Q: What is the starting design, and how does it sit? Residues are numbered sequentially along each chain.

The target, a DUF721 domain-containing protein from the Bacteroidota/Chlorobiota group: MLSGFKSIKEVFENEPKLRGIRSVVKESLAVYDFFIIFPEFKKAVIPQKVEKKRLFLKIENPVWRNELKFKETEIVKKINSHFKTEIIKWIKFIS

The starting antibody Fv: VH: EVQLLESGGGLVQPGGSLRLSCAASGFTFSDLYMNWVRQAPGKGLEWVSSIIVKSGITYYADSLKGRFTISRDNSKNTLYLQMNSLRAEDTAVYYCARDAYAALDIWGQGTLVTVSS VL: QSVLTQPPSASGTPGQRVTISCTGTSSDIGVVNLISWYQQLPGTAPKLLIYGNILRPSGVPNRFSGSKSGTSASLAISGLRSEDFADYYCGTFDPGKMRVVFGGGTRLEIK

Computed backbone of the complex, before any changes:
């Protein structure tokens, strides 16, 4: 019958042959999911891009920028935990 | 199995209000975005609004000038669009769409809103 | 503001291959990184064809393929069939502005 349609998320997470999805695509999802992971940063942080496992975060407020620099390891860990693999190694904090 | 069903469209006069609903089935609202996208007759797709359904954080197209409000009721698995101060240029089919992996993977059938005097 | 530019029309003959382009600007670096493609058959809702630049959801035939180079993306449709007559849209997400952006659409005619 017609019950076989699966969501893109269900296929991505459960389909074994999609485990080899390119690293560049997964790295970009860190930007897309950023405010799902960190809703508290909506007003202070603008994720920009990922290059070579480096997540670029634009933070105009220098107090916020300095505070989040000290939390870089914690931020990277939470992102990688969300994706259940290492997709980001470090953060570039820009203004 | 995964389905979105819009309702609440219709004919409304300029300056009026209308509330659209989008009932989701086959999945539960979780850590994802839900979107409204509209399409004026004979025209292309235009993004209207997004919401992160868990946190309630919302985003809107600049062209709406604060006239529309996206919301959801997670207990009812339902997305809403409150449209106020409607104008003729708001005439369109309104789609709700689920957002996964930076793509709109599930779309409803759409509901037509006609703004005419 | 971010803009995705598509040709307004394209055409091909059954059995052949057609390519539809989608071009962004360099100022939209985050916007252009993940491109999706949608097919809209006459009188129907859009349907996802391609996500993550190159990936096909379950149920989309492998004759549909996506590619991306720099600020430009392409949808290729091989083995054209009469049922491929539709409007095709590219889309992306701009995380800096938290907005979804669509191209203007391409009407594909099958001759």
């Amino acid at each position: 019958m017609l019950s076989g349609f699966k969501s893109i998320k269900e296929v991505f997470e459960n389909e074994p042959k999609l485990r080899g999805i390119r690293s560049v695509v997964k790295e970009s999802l860190a930007v897309y999911d950023f405010f799902i992971i960190f809703p508290e940063f909506k007003k202070a942080v603008i994720p920009q891009k990922v290059e070579k496992k480096r997540l670029f975060l634009k933070i105009e407020n220098p107090v916020w920028r300095n505070e989040l620099k000290f939390k870089e390891t914690e931020i990277v860990k939470k992102i990688n935990s969300h994706f259940k693999t290492e997709i980001i190694k470090w953060i570039k904090f820009i203004s | 199995e995964v389905q979105l069903l819009e309702s609440g469209g219709g004919l409304v006069q300029p300056g009026g209000s209308l509330r659209l609903s989008c009932a989701a089935s086959g999945f539960t609202f979780s850590d994802l975005y839900m979107n409204w996208v509209r399409q004026a007759p004979g025209k292309g797709l235009e993004w209207v609004s997004s919401i992160i359904v868990k946190s309630g954080i919302t985003y809107y197209a600049d062209s709406l000038k604060g006239r529309f409000t996206i919301s959801r009721d997670n207990s009812k698995n339902t997305l809403y669009l409150q449209m106020n101060s409607l104008r003729a240029e708001d005439t369109a089919v309104y789609y709700c769409a689920r957002d996964a992996y930076a793509a709109l993977d599930i779309w409803g059938q759409g509901t037509l809103v006609t703004v005419s005097s | 503001q971010s803009v995705l530019t598509q040709p307004p029309s394209a055409s091909g003959t059954p059995g052949q291959r057609v390519t539809i382009s989608c071009t962004g600007t360099s100022s939209d670096i985050g916007v252009v990184n993940l491109i999706s493609w949608y097919q809209q058959l006459p009188g129907t809702a859009p349907k996802l064809l391609i996500y993550g630049n190159i990936l096909r959801p379950s149920g989309v035939p492998n004759r549909f393929s996506g590619s991306k180079s720099g600020t430009s993306a392409s949808l290729a449709i091989s083995g054209l069939r009469s049922e491929d007559f539709a409007d095709y849209y590219c889309g992306t997400f701009d995380p800096g502005k938290m907005r979804v952006v669509f191209g203007g659409g391409t009407r594909l005619e099958i001759k």

A: Every structure and outcome here is computed, with nothing measured in a lab. The antibody covers a mostly helical, hydrophobic surface. Heavy Tyr33 and Asp99 hydrogen-bond to the backbone and side chain of target Tyr32, respectively, while heavy Tyr101 lies against target Ile8, Lys9, Phe12 and Leu29. Heavy CDR2 spans target Phe35 to Lys42, and light Leu55 meets target Ile21. This is the initial template, replaced whenever a mutant outranks it.

Q: What comes of heavy Tyr33 to Trp with heavy Asp105 to Phe?

A: The pair is predicted to be severely damaging. Tyr33 bonded to target Tyr32 and touched Ile36, while Asp105 touched target Ile8. The bulkier rings may not fit, but the mutant cannot be placed reliably enough to tell.

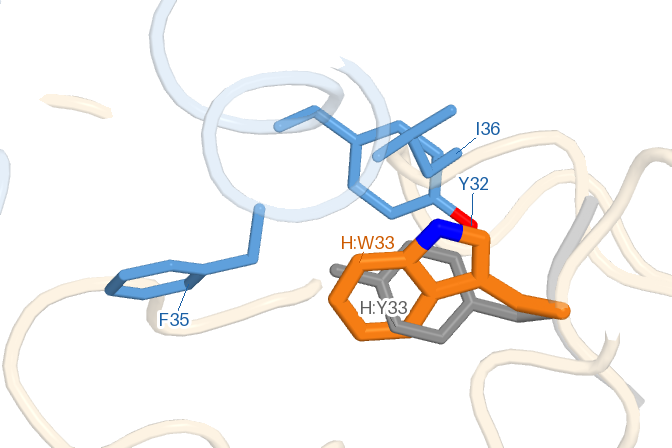
Heavy Tyr33 to Trp, overlaid on the template's pose near target Tyr32, Phe35 and Ile36, with the old side chain gray, the new orange and target residues blue. In every panel, a dashed line is a polar contact in that particular model; the description keeps to bonds found in a majority of the models.

Q: And heavy Ser30 to Asp, Tyr33 to Phe and Ala102 to Asp, with light Gly30 to Arg?

A: This ranks far lower, and its docking is uncertain. Neither position 30 had a lasting contact. Phe lacks the hydroxyl for bonding to target Tyr32's backbone, and Asp puts charge where Ala102 met that residue's ring; either could hurt.

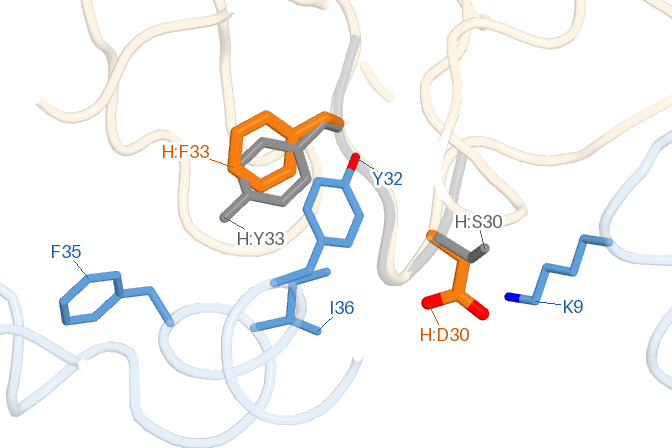
Heavy Tyr33 to Phe and Ser30 to Asp, overlaid on the template's pose near target Tyr32, Phe35 and Ile36.

Q: How about heavy Asp31 to Asn, Asp99 to Asn, Ala100 to Leu and Ala102 to Gly?

A: Together they are predicted to be neutral, so the template stays. The antibody repositions, and Asn31 keeps target Ile36 while adding His82. Asn99 gives up the bond to target Tyr32, Gly102 only grazes that residue, and Leu100 finds no regular partner. Gains and losses may cancel.

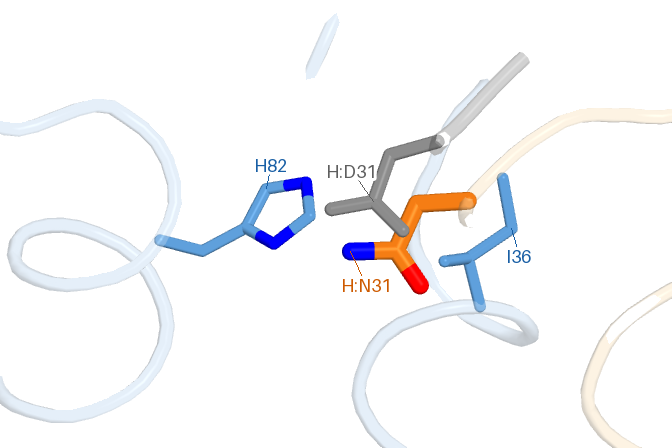
Heavy Asp31 to Asn beside target Ile36 and His82.

Q: What about light Val31 to Arg and Phe93 to Trp?

A: This mutant is predicted to be beneficial and becomes the template. In an adjusted pose, Trp93 keeps target Tyr32 and adds Val31, plausibly because its larger ring covers more hydrophobic surface. Arg31 brushes target Gln48 and Lys49, which the shorter valine did not reach. Either mutation could be responsible.

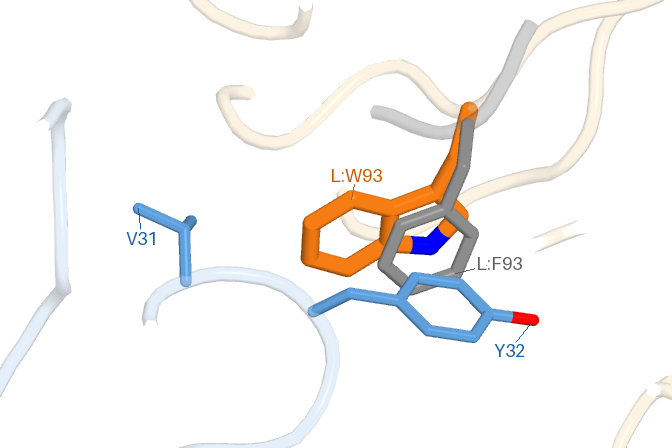
Light Phe93 to Trp beside target Val31 and Tyr32.

Q: Heavy Leu32 to Val with Asp99 to Glu?

A: The prediction is strongly deleterious, and no dependable binding mode emerges. Leu32 only skimmed target Ile36. Glu might be too long to reproduce Asp99's bond to target Tyr32, though the valine could also disturb its own loop.

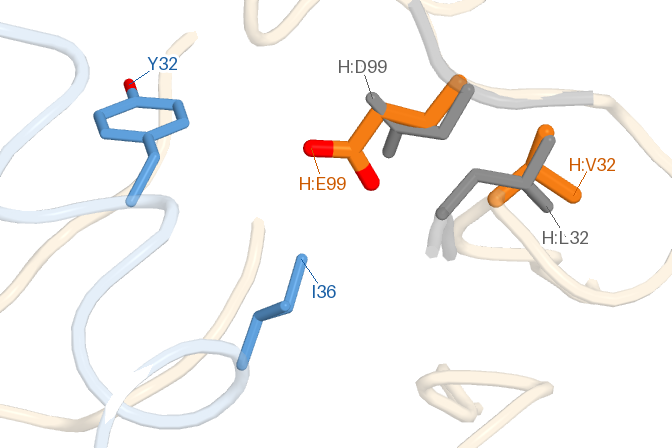
Heavy Asp99 to Glu and Leu32 to Val, with target Tyr32 and Ile36.

Q: What happens with light Leu55 to Trp and Met98 to Arg?

A: They rank much lower. In the template, Leu55 nestles among target Phe12, Leu18 and Ile21. As the antibody moves, Trp keeps only Leu18 of these and picks up Val25, suggesting that it is too large. Arg98 still meets target Phe35, but brings charge to a hydrophobic contact.

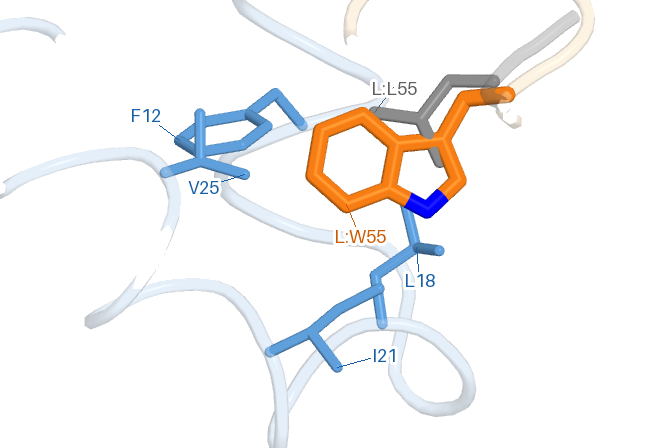
Light Leu55 to Trp among target Phe12, Leu18, Ile21 and Val25.

Q: And heavy Ile52 to Met with Tyr101 to Met?

A: That is predicted to be damaging. Met52 holds target Ile36 but loses Phe35. Met101 keeps the tyrosine's packing partners but not the hydrogen bond it makes to target Glu13 in this template. Heavy Tyr33's backbone bond also goes, and a new salt bridge from light Arg31 to target Glu27 apparently cannot compensate.

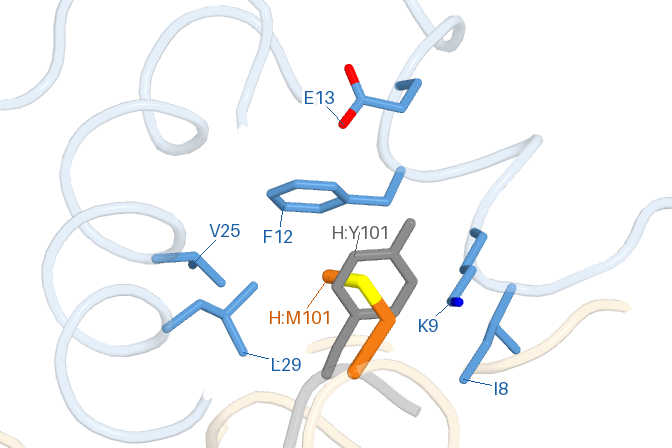
Heavy Tyr101 to Met near target Ile8, Phe12, Glu13 and Leu29.

Q: How do heavy Asp99 to Ser and light Ile54 to Val fare?

A: They rank higher, giving a new template. The contacts don't explain why: Ser99 drops the bond to target Tyr32, Val54 loosens its touch on target Ile21, and heavy Tyr101 loses its Glu13 bond. Perhaps a small, uncharged residue is easier to accommodate at 99.

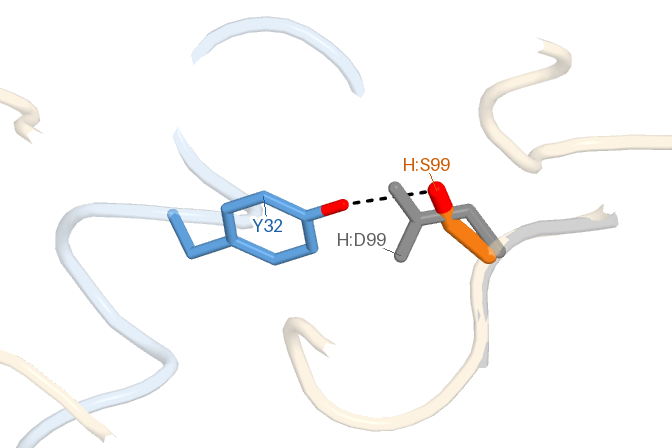
Heavy Asp99 to Ser beside target Tyr32.

Q: What of heavy Asp31 to Asn and Ala100 to Leu, with light Pro57 to Ala and Met98 to Gln?

A: The set is predicted to be advantageous and is carried forward. Asn31 bonds to target Ile36's backbone, probably using an amide donor that Asp lacks. Leu100 and Ala57 now both rest against target Ile8, heavy Tyr101 regains its Glu13 bond, and Gln98 only brushes target Phe35 and Lys42. Both heavy mutations appeared in the neutral mutant, so context seems to matter.

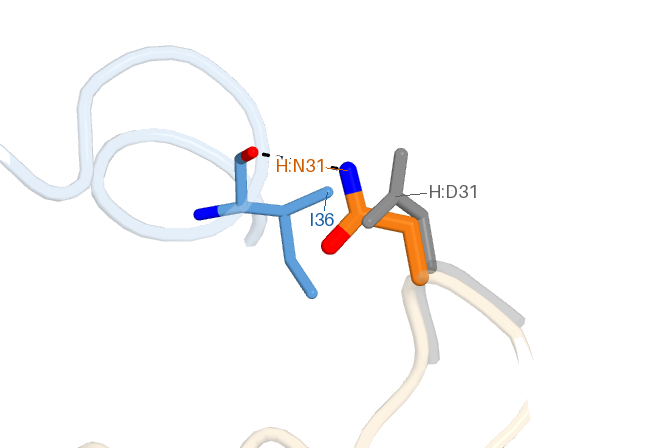
Heavy Asp31 to Asn beside target Ile36.

Q: Heavy Ile57 to Gln with light Leu55 to Phe?

A: This ranks far below the template. Polar Gln57 keeps target Lys42 but loses Pro39. Phe55 retains the leucine's partners and adds target Val25, yet heavy Tyr33's backbone bond and light Ala57's contact with target Ile8 disappear. Like Trp, an aromatic at 55 may unsettle the wider fit.

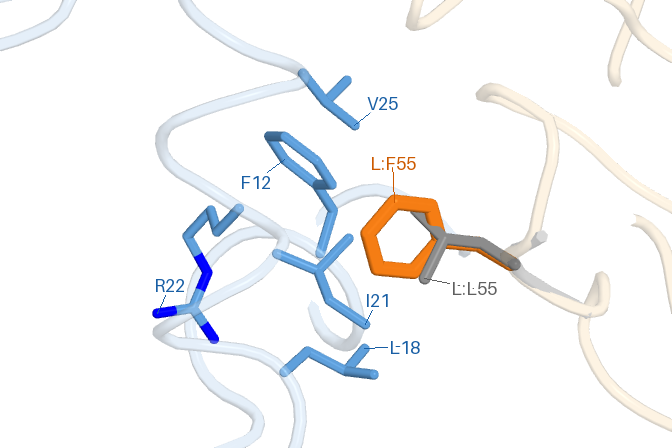
Light Leu55 to Phe among target Phe12, Leu18, Ile21 and Val25.

Q: What about heavy Asn31 to Thr and Ile57 to Thr, with light Asn33 to Lys and Trp93 to Phe?

A: These are predicted to be highly deleterious. Thr31 loses the bond to target Ile36, and Thr57, like Gln, misses target Pro39, which may need a hydrophobic partner. Phe93 still meets target Tyr32 and Lys33 newly grazes it, but heavy Tyr33's bond to it is gone.

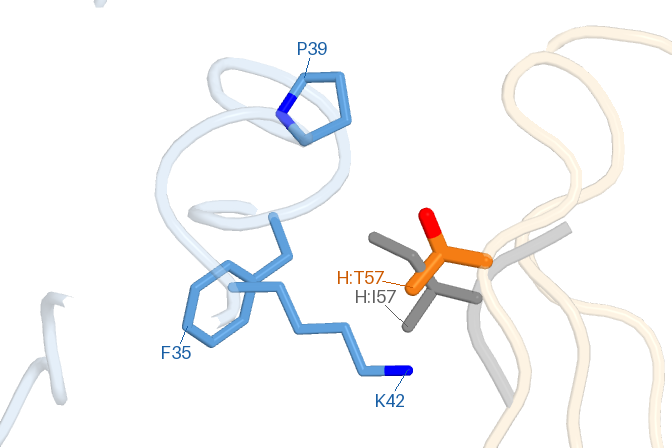
Heavy Ile57 to Thr near target Phe35, Pro39 and Lys42.

Q: And heavy Tyr33 to Ile with Tyr101 to Phe?

A: A large drop in rank follows. Ile33 keeps target Ile36 but loses Tyr32 entirely. Phe101 loses target Leu29 and the Glu13 bond, and heavy Asn31's backbone bond also goes. The tyrosine hydroxyls may help hold the loops in register.

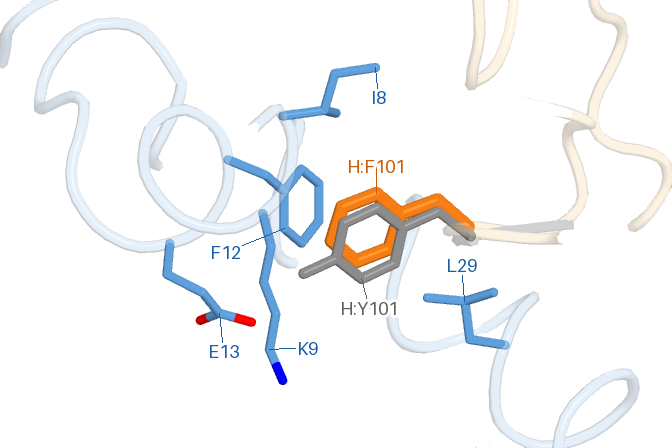
Heavy Tyr101 to Phe near target Ile8, Phe12, Glu13 and Leu29.

Q: How does heavy Tyr59 to Ile with light Pro95 to Glu do?

A: It is predicted to be very damaging, with no trustworthy docked arrangement. Tyr59 lay along target Lys42, and Pro95 against target Val31. Losing the ring, or trading a rigid proline for a charge beside valine, could be the cause.

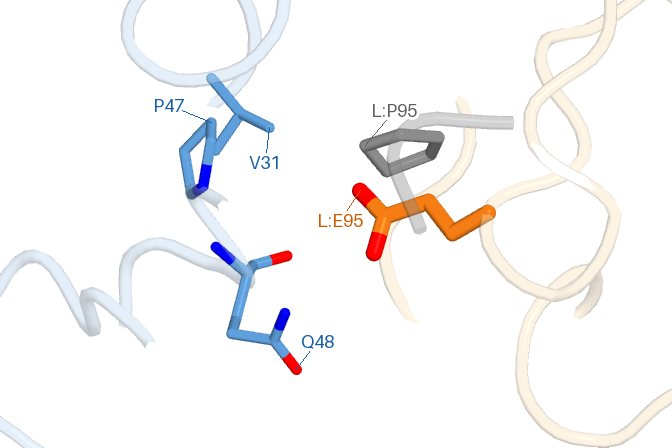
Light Pro95 to Glu, overlaid on the template's pose near target Val31, Pro47 and Gln48.

Q: Heavy Ser55 to Met, Tyr59 to Leu and Tyr101 to Asn, with light Tyr51 to Val?

A: The mutant ranks much lower. Met55 and Leu59 preserve contacts with target Pro39 and Lys42, respectively. However, Asn101 retains only target Ile8, and Val51, in the framework, leaves both Ile8 and Phe12. This likely uncovers the hydrophobic patch, and heavy Asn31 and Tyr33 lose their backbone bonds too.

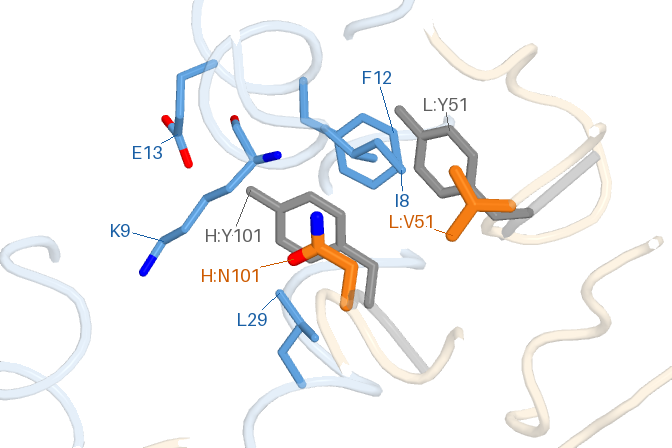
Heavy Tyr101 to Asn and light Tyr51 to Val near target Ile8, Phe12 and Leu29.

Q: What does light Asp28 to Asn do?

A: It is predicted to be beneficial and joins the template. Neither side chain engages the target, so the effect looks indirect. Light Arg31 now bonds to target Gln48 and lies against Lys49, although light Val32 and Leu34 lose contacts with target Ser28 and Val25, respectively. Removing a nearby negative charge may free the arginine.

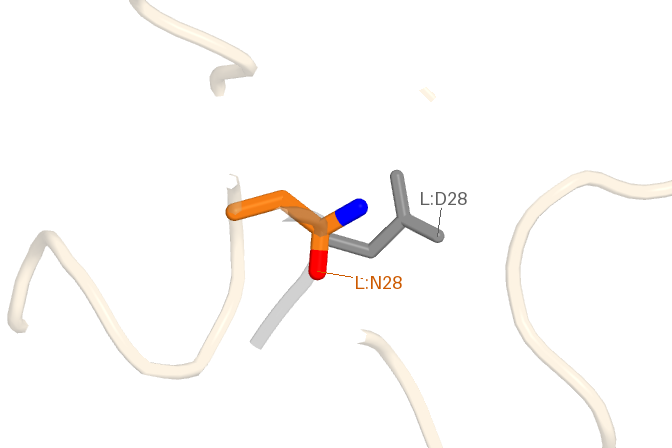
Light Asp28 to Asn, with no target residue near enough to draw.

Q: And heavy Asn31 to Asp, with light Arg31 to Gly, Val54 to Ala and Trp93 to Phe?

A: The combination ranks lower. Asp31 loses the bond to target Ile36, Gly31 the bond to target Gln48, and Ala54 the contact with target Ile21. Phe93 still meets target Tyr32, so the losses at the edges are a plausible cause.

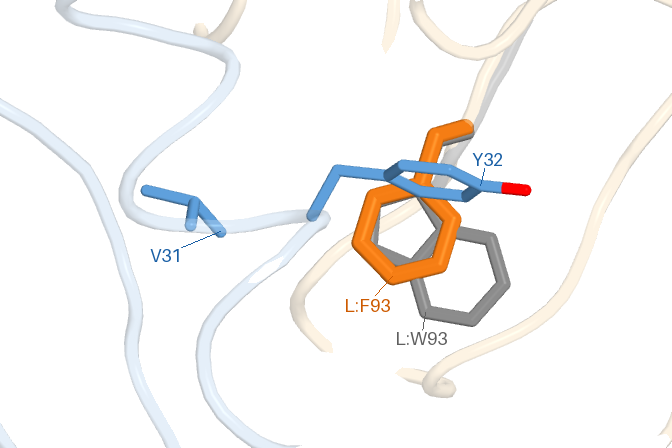
Light Trp93 to Phe beside target Val31 and Tyr32.

Q: What about heavy Tyr101 to Arg with light Asn33 to Arg?

A: This is predicted to be strongly deleterious. The antibody reorients, and Arg101 abandons target Ile8, Lys9 and Phe12 for Phe5, Lys6 and Ser7, keeping Leu29. A charged side chain probably suits that patch poorly. Arg33 loses target Val24 and the backbone bond to Ser28 seen in this template.

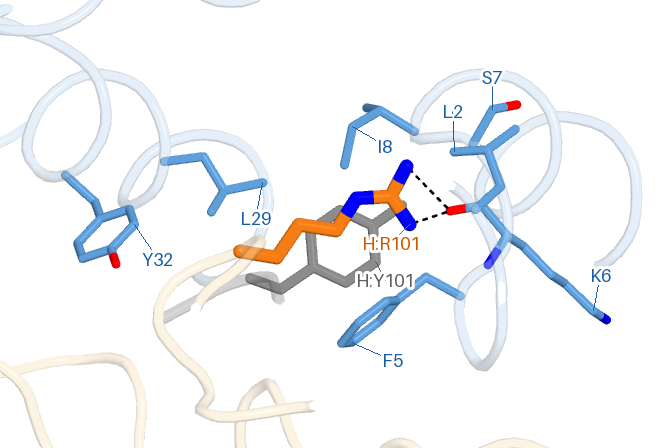
Heavy Tyr101 to Arg near target Phe5, Lys6, Ser7, Ile8 and Leu29.

Q: Which design ranks highest overall?

A: The template completed by light Asp28 to Asn, which ranks far above the start and has a confidently predicted interface. It also carries heavy Asn31, Ser99 and Leu100, and light Arg31, Val54, Ala57, Trp93 and Gln98.

Its sequence: VH: EVQLLESGGGLVQPGGSLRLSCAASGFTFSNLYMNWVRQAPGKGLEWVSSIIVKSGITYYADSLKGRFTISRDNSKNTLYLQMNSLRAEDTAVYYCARSLYAALDIWGQGTLVTVSS VL: QSVLTQPPSASGTPGQRVTISCTGTSSNIGRVNLISWYQQLPGTAPKLLIYGNVLRASGVPNRFSGSKSGTSASLAISGLRSEDFADYYCGTWDPGKQRVVFGGGTRLEIK

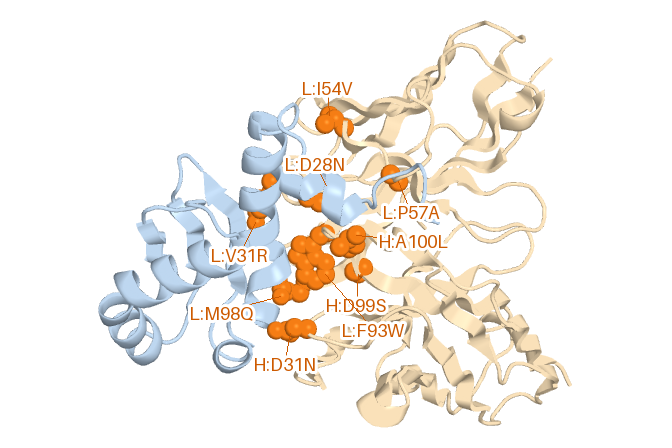
The final complex, with the target pale blue, the antibody pale orange and side chains that differ from the start as orange spheres.

Q: What does this target want from a binder?

A: The predictions favor aromatic cover for its hydrophobic helices: heavy Tyr101 and light Tyr51 over target Ile8 and Phe12, and heavy Tyr33 and light Trp93 around target Tyr32, which heavy Ser99 also bonds to in the final model. Aliphatic side chains suit the flanks, with light Leu55 among target Phe12, Leu18 and Ile21, heavy Ile52 on target Phe35, and heavy Ile57 on target Pro39. At the rim, hydrogen-bond donors are favored: heavy Asn31 for target Ile36's backbone, and light Arg31, with uncharged Asn28 nearby, for target Gln48.

The predictions disfavor replacing heavy Tyr33, Tyr59 or Tyr101, putting aromatics at light 55, making heavy 57 polar, and adding charge against hydrophobic surface. Only light Asp28 to Asn is tested alone, so the other preferences are inferred from combinations.